# Designing a minibinder against Psittacicella arsenate reductase

The target is arsenate reductase from Psittacicella, or possibly one domain of it.

Target sequence: MTESITVYGIKTCTTVRLHIKVLKEQGFNVDFHDYLSQGVDKDKFTQALQDLGWDQVINLRARNFATLGAEAKEYFKQLAQTKNHEFDEKGFALVQEQPRIIKRPLVERNGHFQLN

Starting binder: NLAFLLSEAGFDAFLRRVLRRFRRLVRAGYSRREMLRILRRIRRGTDDDETSVEQFFRIVMRRVQ

Modelled complex:
Amino acid sequence: MTESITVYGIKTCTTVRLHIKVLKEQGFNVDFHDYLSQGVDKDKFTQALQDLGWDQVINLRARNFATLGAEAKEYFKQLAQTKNHEFDEKGFALVQEQPRIIKRPLVERNGHFQLN
Amino acid sequence: NLAFLLSEAGFDAFLRRVLRRFRRLVRAGYSRREMLRILRRIRRGTDDDETSVEQFFRIVMRRVQ
């Protein structure tokens, strides 16, 4: 049985496109979840937080993070600084409004998330 | 115009062009820093971030060296 992998990101990110291509070349069955067209799924995002934490999932160096309001930026920095792995309603709502702050690609394999 | 990213064939052509260019840059003695700067320019306007650009670069360099 060919192992299935799901790649999460944004369709117009060339790095996401390249990772999908590499995984397919390695023989994996690759599904793609596009945050912009399909949204951010609560259950999957919760699993990603459990596996990685806010400090690993959110790209604090992203341009779209830098353009957030000061309160939102501080909120994410506190979640990351404490290495929080728990679902947070306010943090999730902000992510849904600006999914470009999620590190990409994220890779789900056997029900667990990893940074490529 | 980023429309080429919307199809698999368009992305494949883009990747072939990048690989060809970076093989030439390596032969011409360009530094890692200079090549990464060039890659960032080529990808301006895409939805890549700083972390993803560096990952892309690593894969390209593995293929051209």

Every structure and outcome here is a model's prediction, and none is a laboratory measurement.

## Helix 4 and its neighbours

Round 1 combines L5T, D47E, Q55A and F56Y, and predicted binding is reduced. The binder's Leu5 lies against target Thr14, whereas Thr5 finds no lasting partner. Glu47 keeps Asp47's salt bridge to target Arg100 but drops its side-chain hydrogen bond to Thr12. Ala55 cannot reproduce Gln55's hydrogen bond to target His19, while Tyr56 touches the same residues as Phe56. Any of these changes could contribute, and the starting sequence remains the working design.

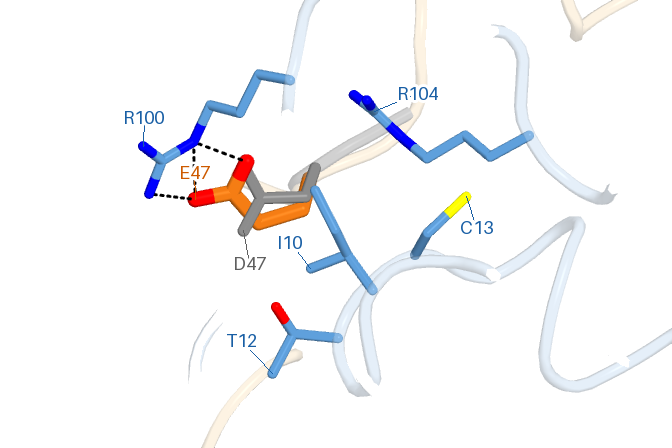
D47E near target Thr12, Cys13 and Arg100, with the old side chain gray, the new one orange and target residues blue. The close-ups each come from a single predicted structure, whose polar contacts are dashed; the description keeps to bonds found in a majority of the models.

Round 2 brings E8P, F14M and T51E, which together outperform the start in silico. Binder positions 8 and 14, in helix 2, keep much the same contacts. In helix 4, Thr51 only grazes the target, but the longer Glu51 hydrogen-bonds to target Asn59 and rests against Lys103. An acid plausibly suits this basic neighbourhood, though its contribution is not isolated. All three mutations enter the working design.

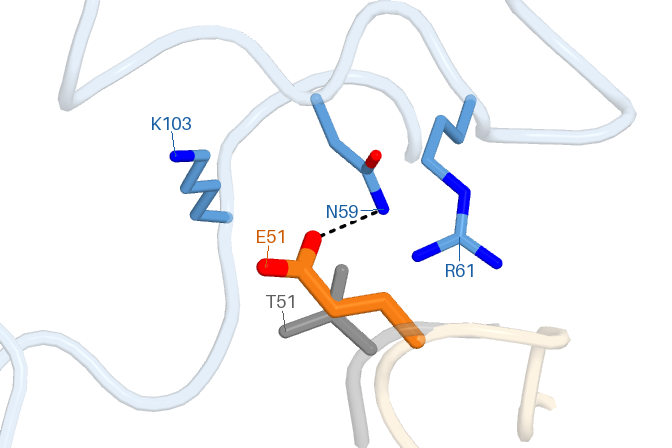
T51E beside target Asn59, Arg61 and Lys103.

Round 3 tries P8F, E51L and Q55D. By the model, this variant is far less likely to bind, and it cannot be placed reliably on the target. Leucine lacks the polar group that the binder's Glu51 offers target Asn59, and aspartate may be too short to replace Gln55's hydrogen bonds to target His19 and the Arg104 backbone. These explanations are tentative, and the mutations are dropped.

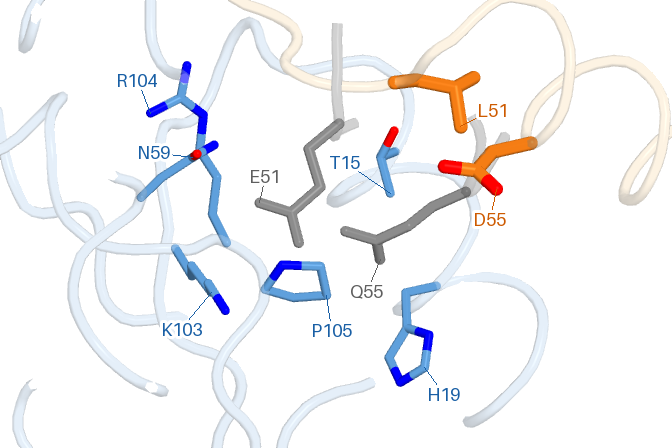
Q55D and E51L near target His19, Asn59, Lys103 and Arg104.

Round 4 makes one mutation, I59Y, and it underperforms in silico. The binder's Ile59 sits against target Leu18 and His19; tyrosine keeps Leu18 but trades His19 for Val22. Farther along helix 4, the salt bridge from Glu54 to target Arg61 also disappears, suggesting that the bulky ring disturbs how the helix sits. Ile59 stays.

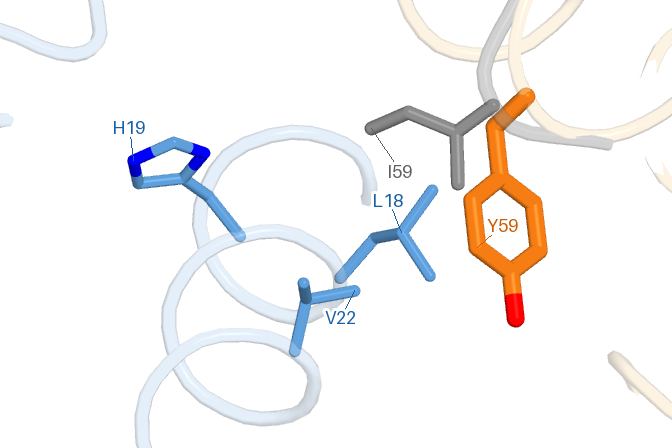
I59Y against target Leu18, His19 and Val22.

## Helix 2 and the acidic loop

With D12Y in round 5, predicted binding is reduced. The binder's Asp12, in helix 2, forms a salt bridge with target Lys21. Tyrosine still touches that lysine but offers no opposite charge, and the binder's Arg63 now lies close to it as well. Contact alone seems a poor substitute for charge pairing, so the aspartate is retained.

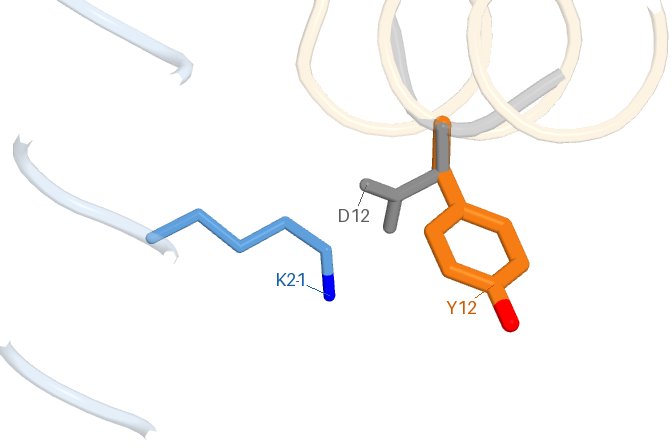
D12Y beside target Lys21.

Round 6 groups D48S, V53A and E54F, and the variant underperforms badly in silico, with no dependable bound arrangement. In the working design, Asp48 sits in the loop before helix 4 and hydrogen-bonds to both the backbone and side chains of target Thr14 and Thr15. Those residues begin a helix, where exposed backbone NH groups welcome a carboxylate, and serine probably fills that role poorly. However, Phe54 also gives up the salt bridge to target Arg61, and Ala53 shrinks a residue that hardly meets the target. None is kept.

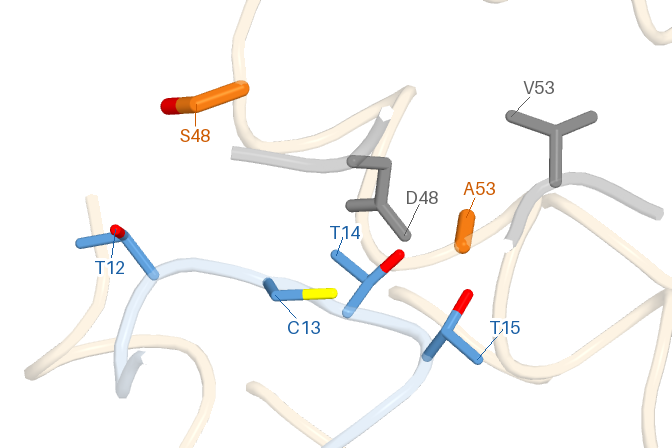
D48S and V53A near target Cys13, Thr14 and Thr15, with the variant laid onto the earlier design's pose.

In round 7, F11E, D47L, D49H and R63K leave the binder much less likely to bind, by the model, which settles on no trustworthy complex. The mutations put a charge where Phe11 covers target Leu18, and remove the acids that pair with target Arg100 (Asp47) and Arg104 (Asp49). Lysine at binder position 63 at least preserves the charge. The damage cannot be apportioned, and the working design stands.

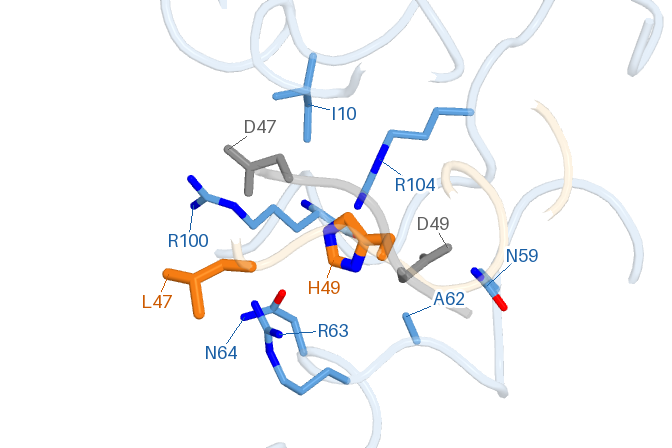
D47L and D49H near target Asn59, Arg100 and Arg104, with the variant superimposed on the earlier design's pose.

Round 8 applies D47E, D49G and E51P. Predicted binding is sharply reduced, and the binder's placement becomes uncertain. Glu47 stays acidic, but Gly49 and Pro51 lack the side chains that reach target Asn59, Arg104 and Lys103. Glycine and proline may also change how the loop leads into helix 4. The set is discarded.

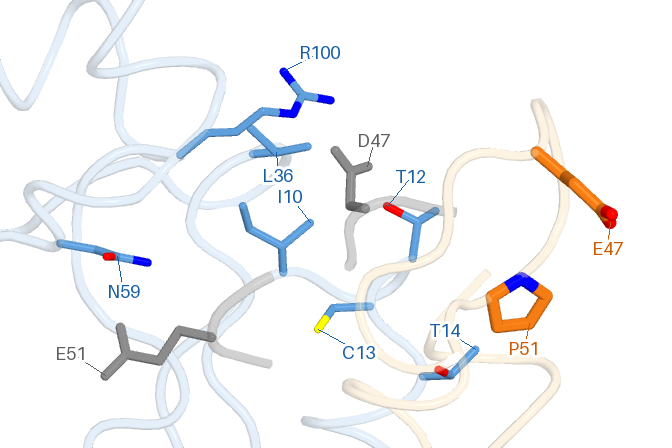
D47E and E51P near target Thr12, Asn59 and Arg100, with the variant overlaid on the earlier design's pose.

Round 9 tests S52D alone, and predicted binding is improved. Like the serine, the binder's Asp52 touches target Thr15 and hydrogen-bonds to it through the backbone, but it also meets Cys13 and forms a salt bridge with Arg104. The neighbouring loop adjusts: Asp49 releases target Asn59 for Ala62, and both Asp48 and Asp49 hydrogen-bond to target Arg63. The gain probably comes from adding negative charge at this arginine-rich site. Asp52 joins the working design.

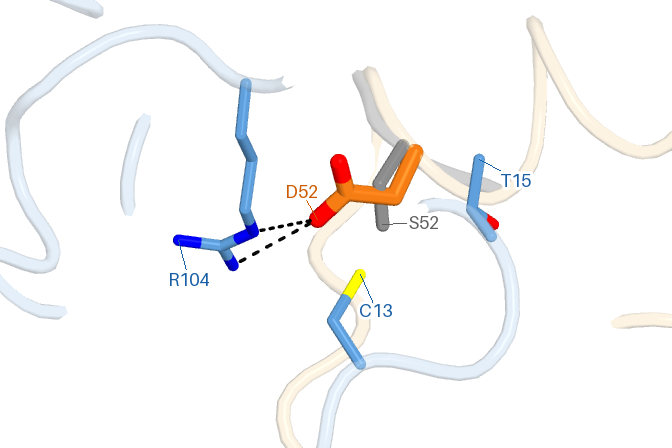
S52D among target Cys13, Thr15 and Arg104.

Round 10 introduces D12R, which makes binding far less likely, by the model. The salt bridge from the binder's Asp12 to target Lys21 is gone, and arginine holds no stable contact in its place. Along with the tyrosine result, this suggests that losing the negative charge is costly and reversing it is costlier. Asp12 remains.

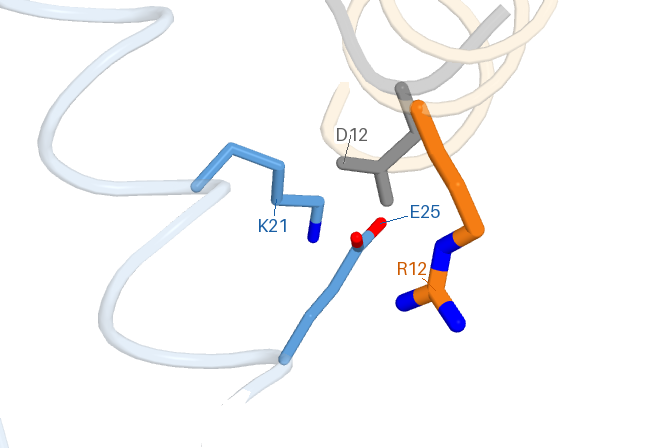
D12R near target Lys21 and Glu25, with the old binder laid onto the new pose.

Round 11 combines D48G, E51N, V53L and R63Q, and falls far below the working design in silico, without a credible docking position. The binder's Glu51 and Val53 only skim the target at this stage, while its Arg63 pairs with target Glu25. The likeliest cause is Gly48, which removes the carboxylate bonded to target Thr14 and Thr15. That agrees with round 6, although neither round changes Asp48 alone. Nothing carries forward.

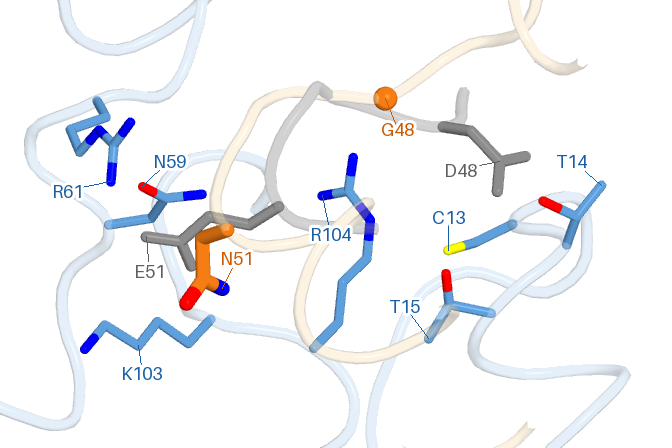
D48G and E51N near target Thr14, Thr15, Asn59 and Lys103.

## The periphery and the Leu18 patch

Round 12 makes the mutation R24D, and predicted binding is essentially unchanged. Neither arginine nor aspartate at this helix 2 position keeps contact with the target, which probably explains why a charge reversal matters so little. The working design keeps Arg24.

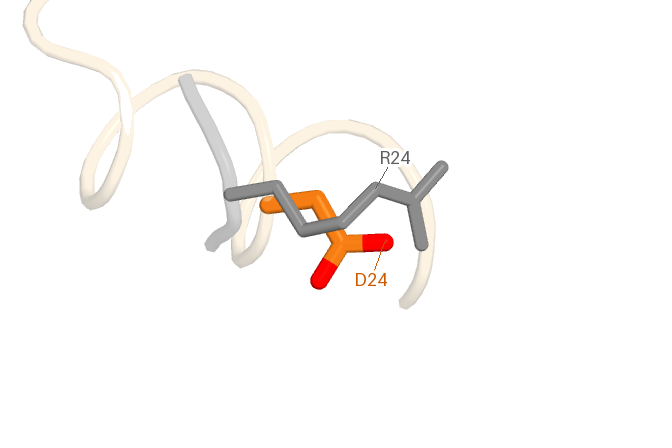
R24D, with no target residue close enough to be drawn.

Round 13 takes M14F, R24D, R43M and R63Q together, and the result is more likely to bind, by the model. The binder's restored Phe14 and its Asp24 make no lasting target contact. Met43, in helix 3, gives up Arg43's hydrogen bonds to target Thr14 and Thr15, and Gln63 gives up the salt bridge to Glu25. Elsewhere, the backbones of Leu5 and Ser7 gain hydrogen bonds to target Arg17, while Asp47 loses contact with Ile10 and Cys13.

These contacts do not clearly explain the gain. Shedding positive charge may help against a basic surface, though R24D alone made no real difference. All four mutations pass into the working design.

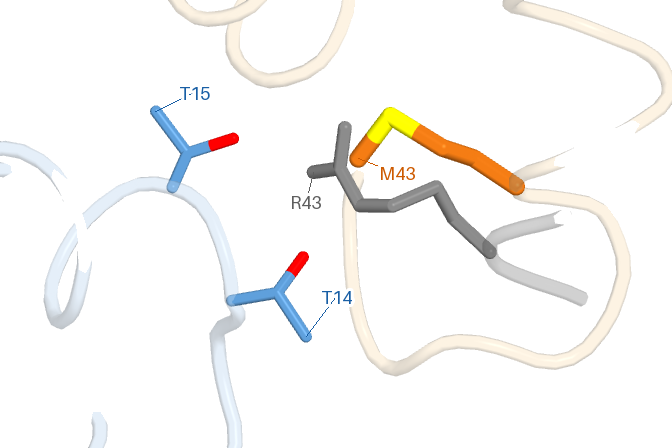
R43M beside target Thr14 and Thr15.

Round 14 swaps in I59L, and the variant performs about equally in silico. Leucine at binder position 59 touches target Leu18 and His19 just as isoleucine does. Given the tyrosine result, the site appears to prefer a medium aliphatic side chain without being particular about branching. Ile59 is retained.

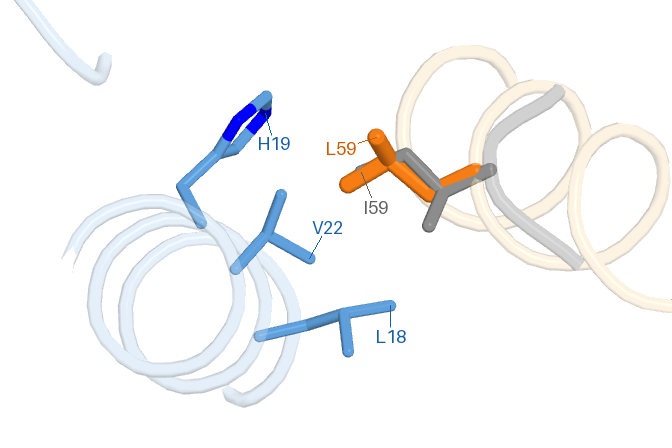
I59L beside target Leu18, His19 and Val22.

## Helix 1, helix 2 and the arginine cluster

For round 15, the mutations are L6R, F11L, L15A and E50L, and predicted binding is greatly reduced. The binder's Arg6 keeps the backbone hydrogen bond to target Arg17 but loses Leu6's contact with Thr12. Leu11 no longer reaches target Thr14 as Phe11 does, and Ala15 only brushes Leu18, where Leu15 covers both Leu18 and Lys21. Position 50 has little contact either way. Thinner hydrophobic packing is a reasonable explanation for the combined loss, and the set is dropped.

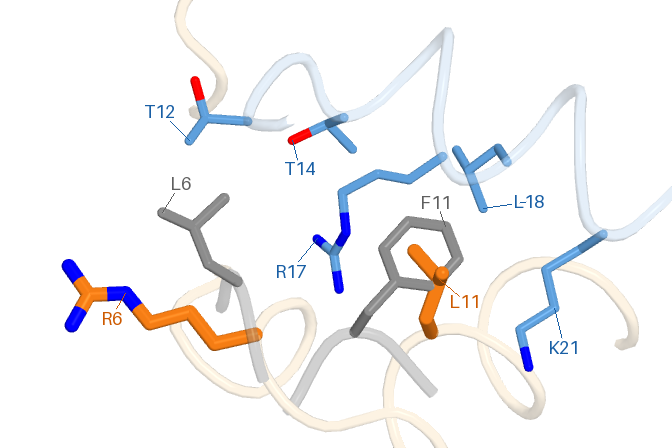
F11L and L6R near target Thr12, Thr14, Arg17 and Leu18.

Round 16 tries D12S, L15F, D49S and D52N, which strongly underperform in silico. The binder's Ser12 cannot form the salt bridge to target Lys21, and Phe15 touches Leu18 but loses Lys21. Ser49 forfeits Asp49's salt bridges to target Arg63 and Arg104. Asn52, close to aspartate in shape but neutral, keeps only the backbone hydrogen bond to target Thr15. Lost charge pairing is the probable theme, though no mutation is isolated. The working design is unchanged.

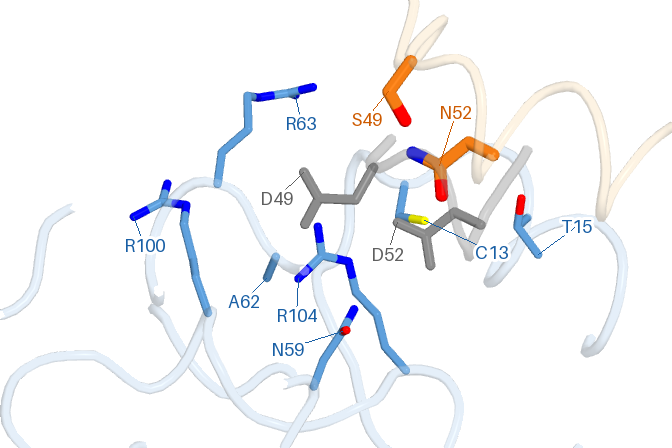
D52N and D49S near target Thr15, Arg63 and Arg104.

## The complete interface

The best design overall comes from round 13. It differs from the start by E8P, R24D, R43M, T51E, S52D and R63Q, and is far more likely to bind, by the model, with a confidently predicted interface.

Final binder: NLAFLLSPAGFDAFLRRVLRRFRDLVRAGYSRREMLRILRRIMRGTDDDEEDVEQFFRIVMRQVQ

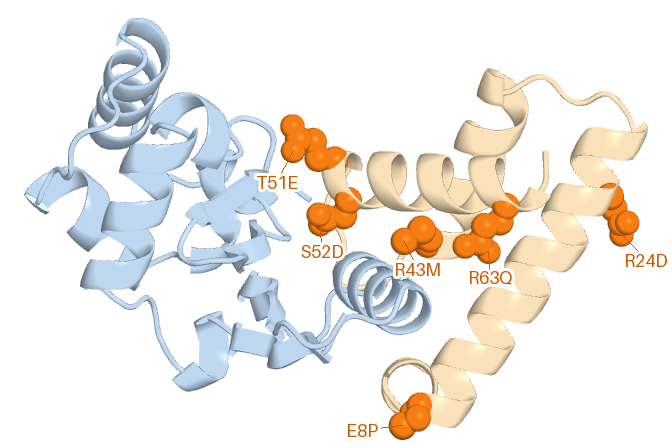
The whole final complex, with the target pale blue, the binder pale orange and side chains that differ from the start as orange spheres.

The predictions favor an acidic loop and an acidic start to helix 4. The binder's Asp48 caps the target helix at Thr14 and Thr15. Asp47 pairs with target Arg100, Asp49 with Arg63 and Arg104, Asp52 with Arg104, and Glu51 and Glu54 with Arg61. In helix 2, Asp12 pairs with target Lys21. Single mutations support the acids at positions 12 and 52; the evidence for the others comes from contacts and grouped changes.

They also favor hydrophobic cover over target Leu18 and its neighbours, supplied by the binder's Phe11, Leu15, Phe56 and an isoleucine or leucine at 59. Leu5 and Leu6 extend that cover to target Thr14 and Thr12 while their backbones hold Arg17, and Gln55 provides a neutral hydrogen-bond partner for His19. Binder position 24 tolerates either charge, and the arginines at 43 and 63 appear dispensable.

For predicted binding, avoid neutralizing or reversing the interface acids, putting tyrosine at binder position 59, or trimming the hydrophobic side chains at 11 and 15.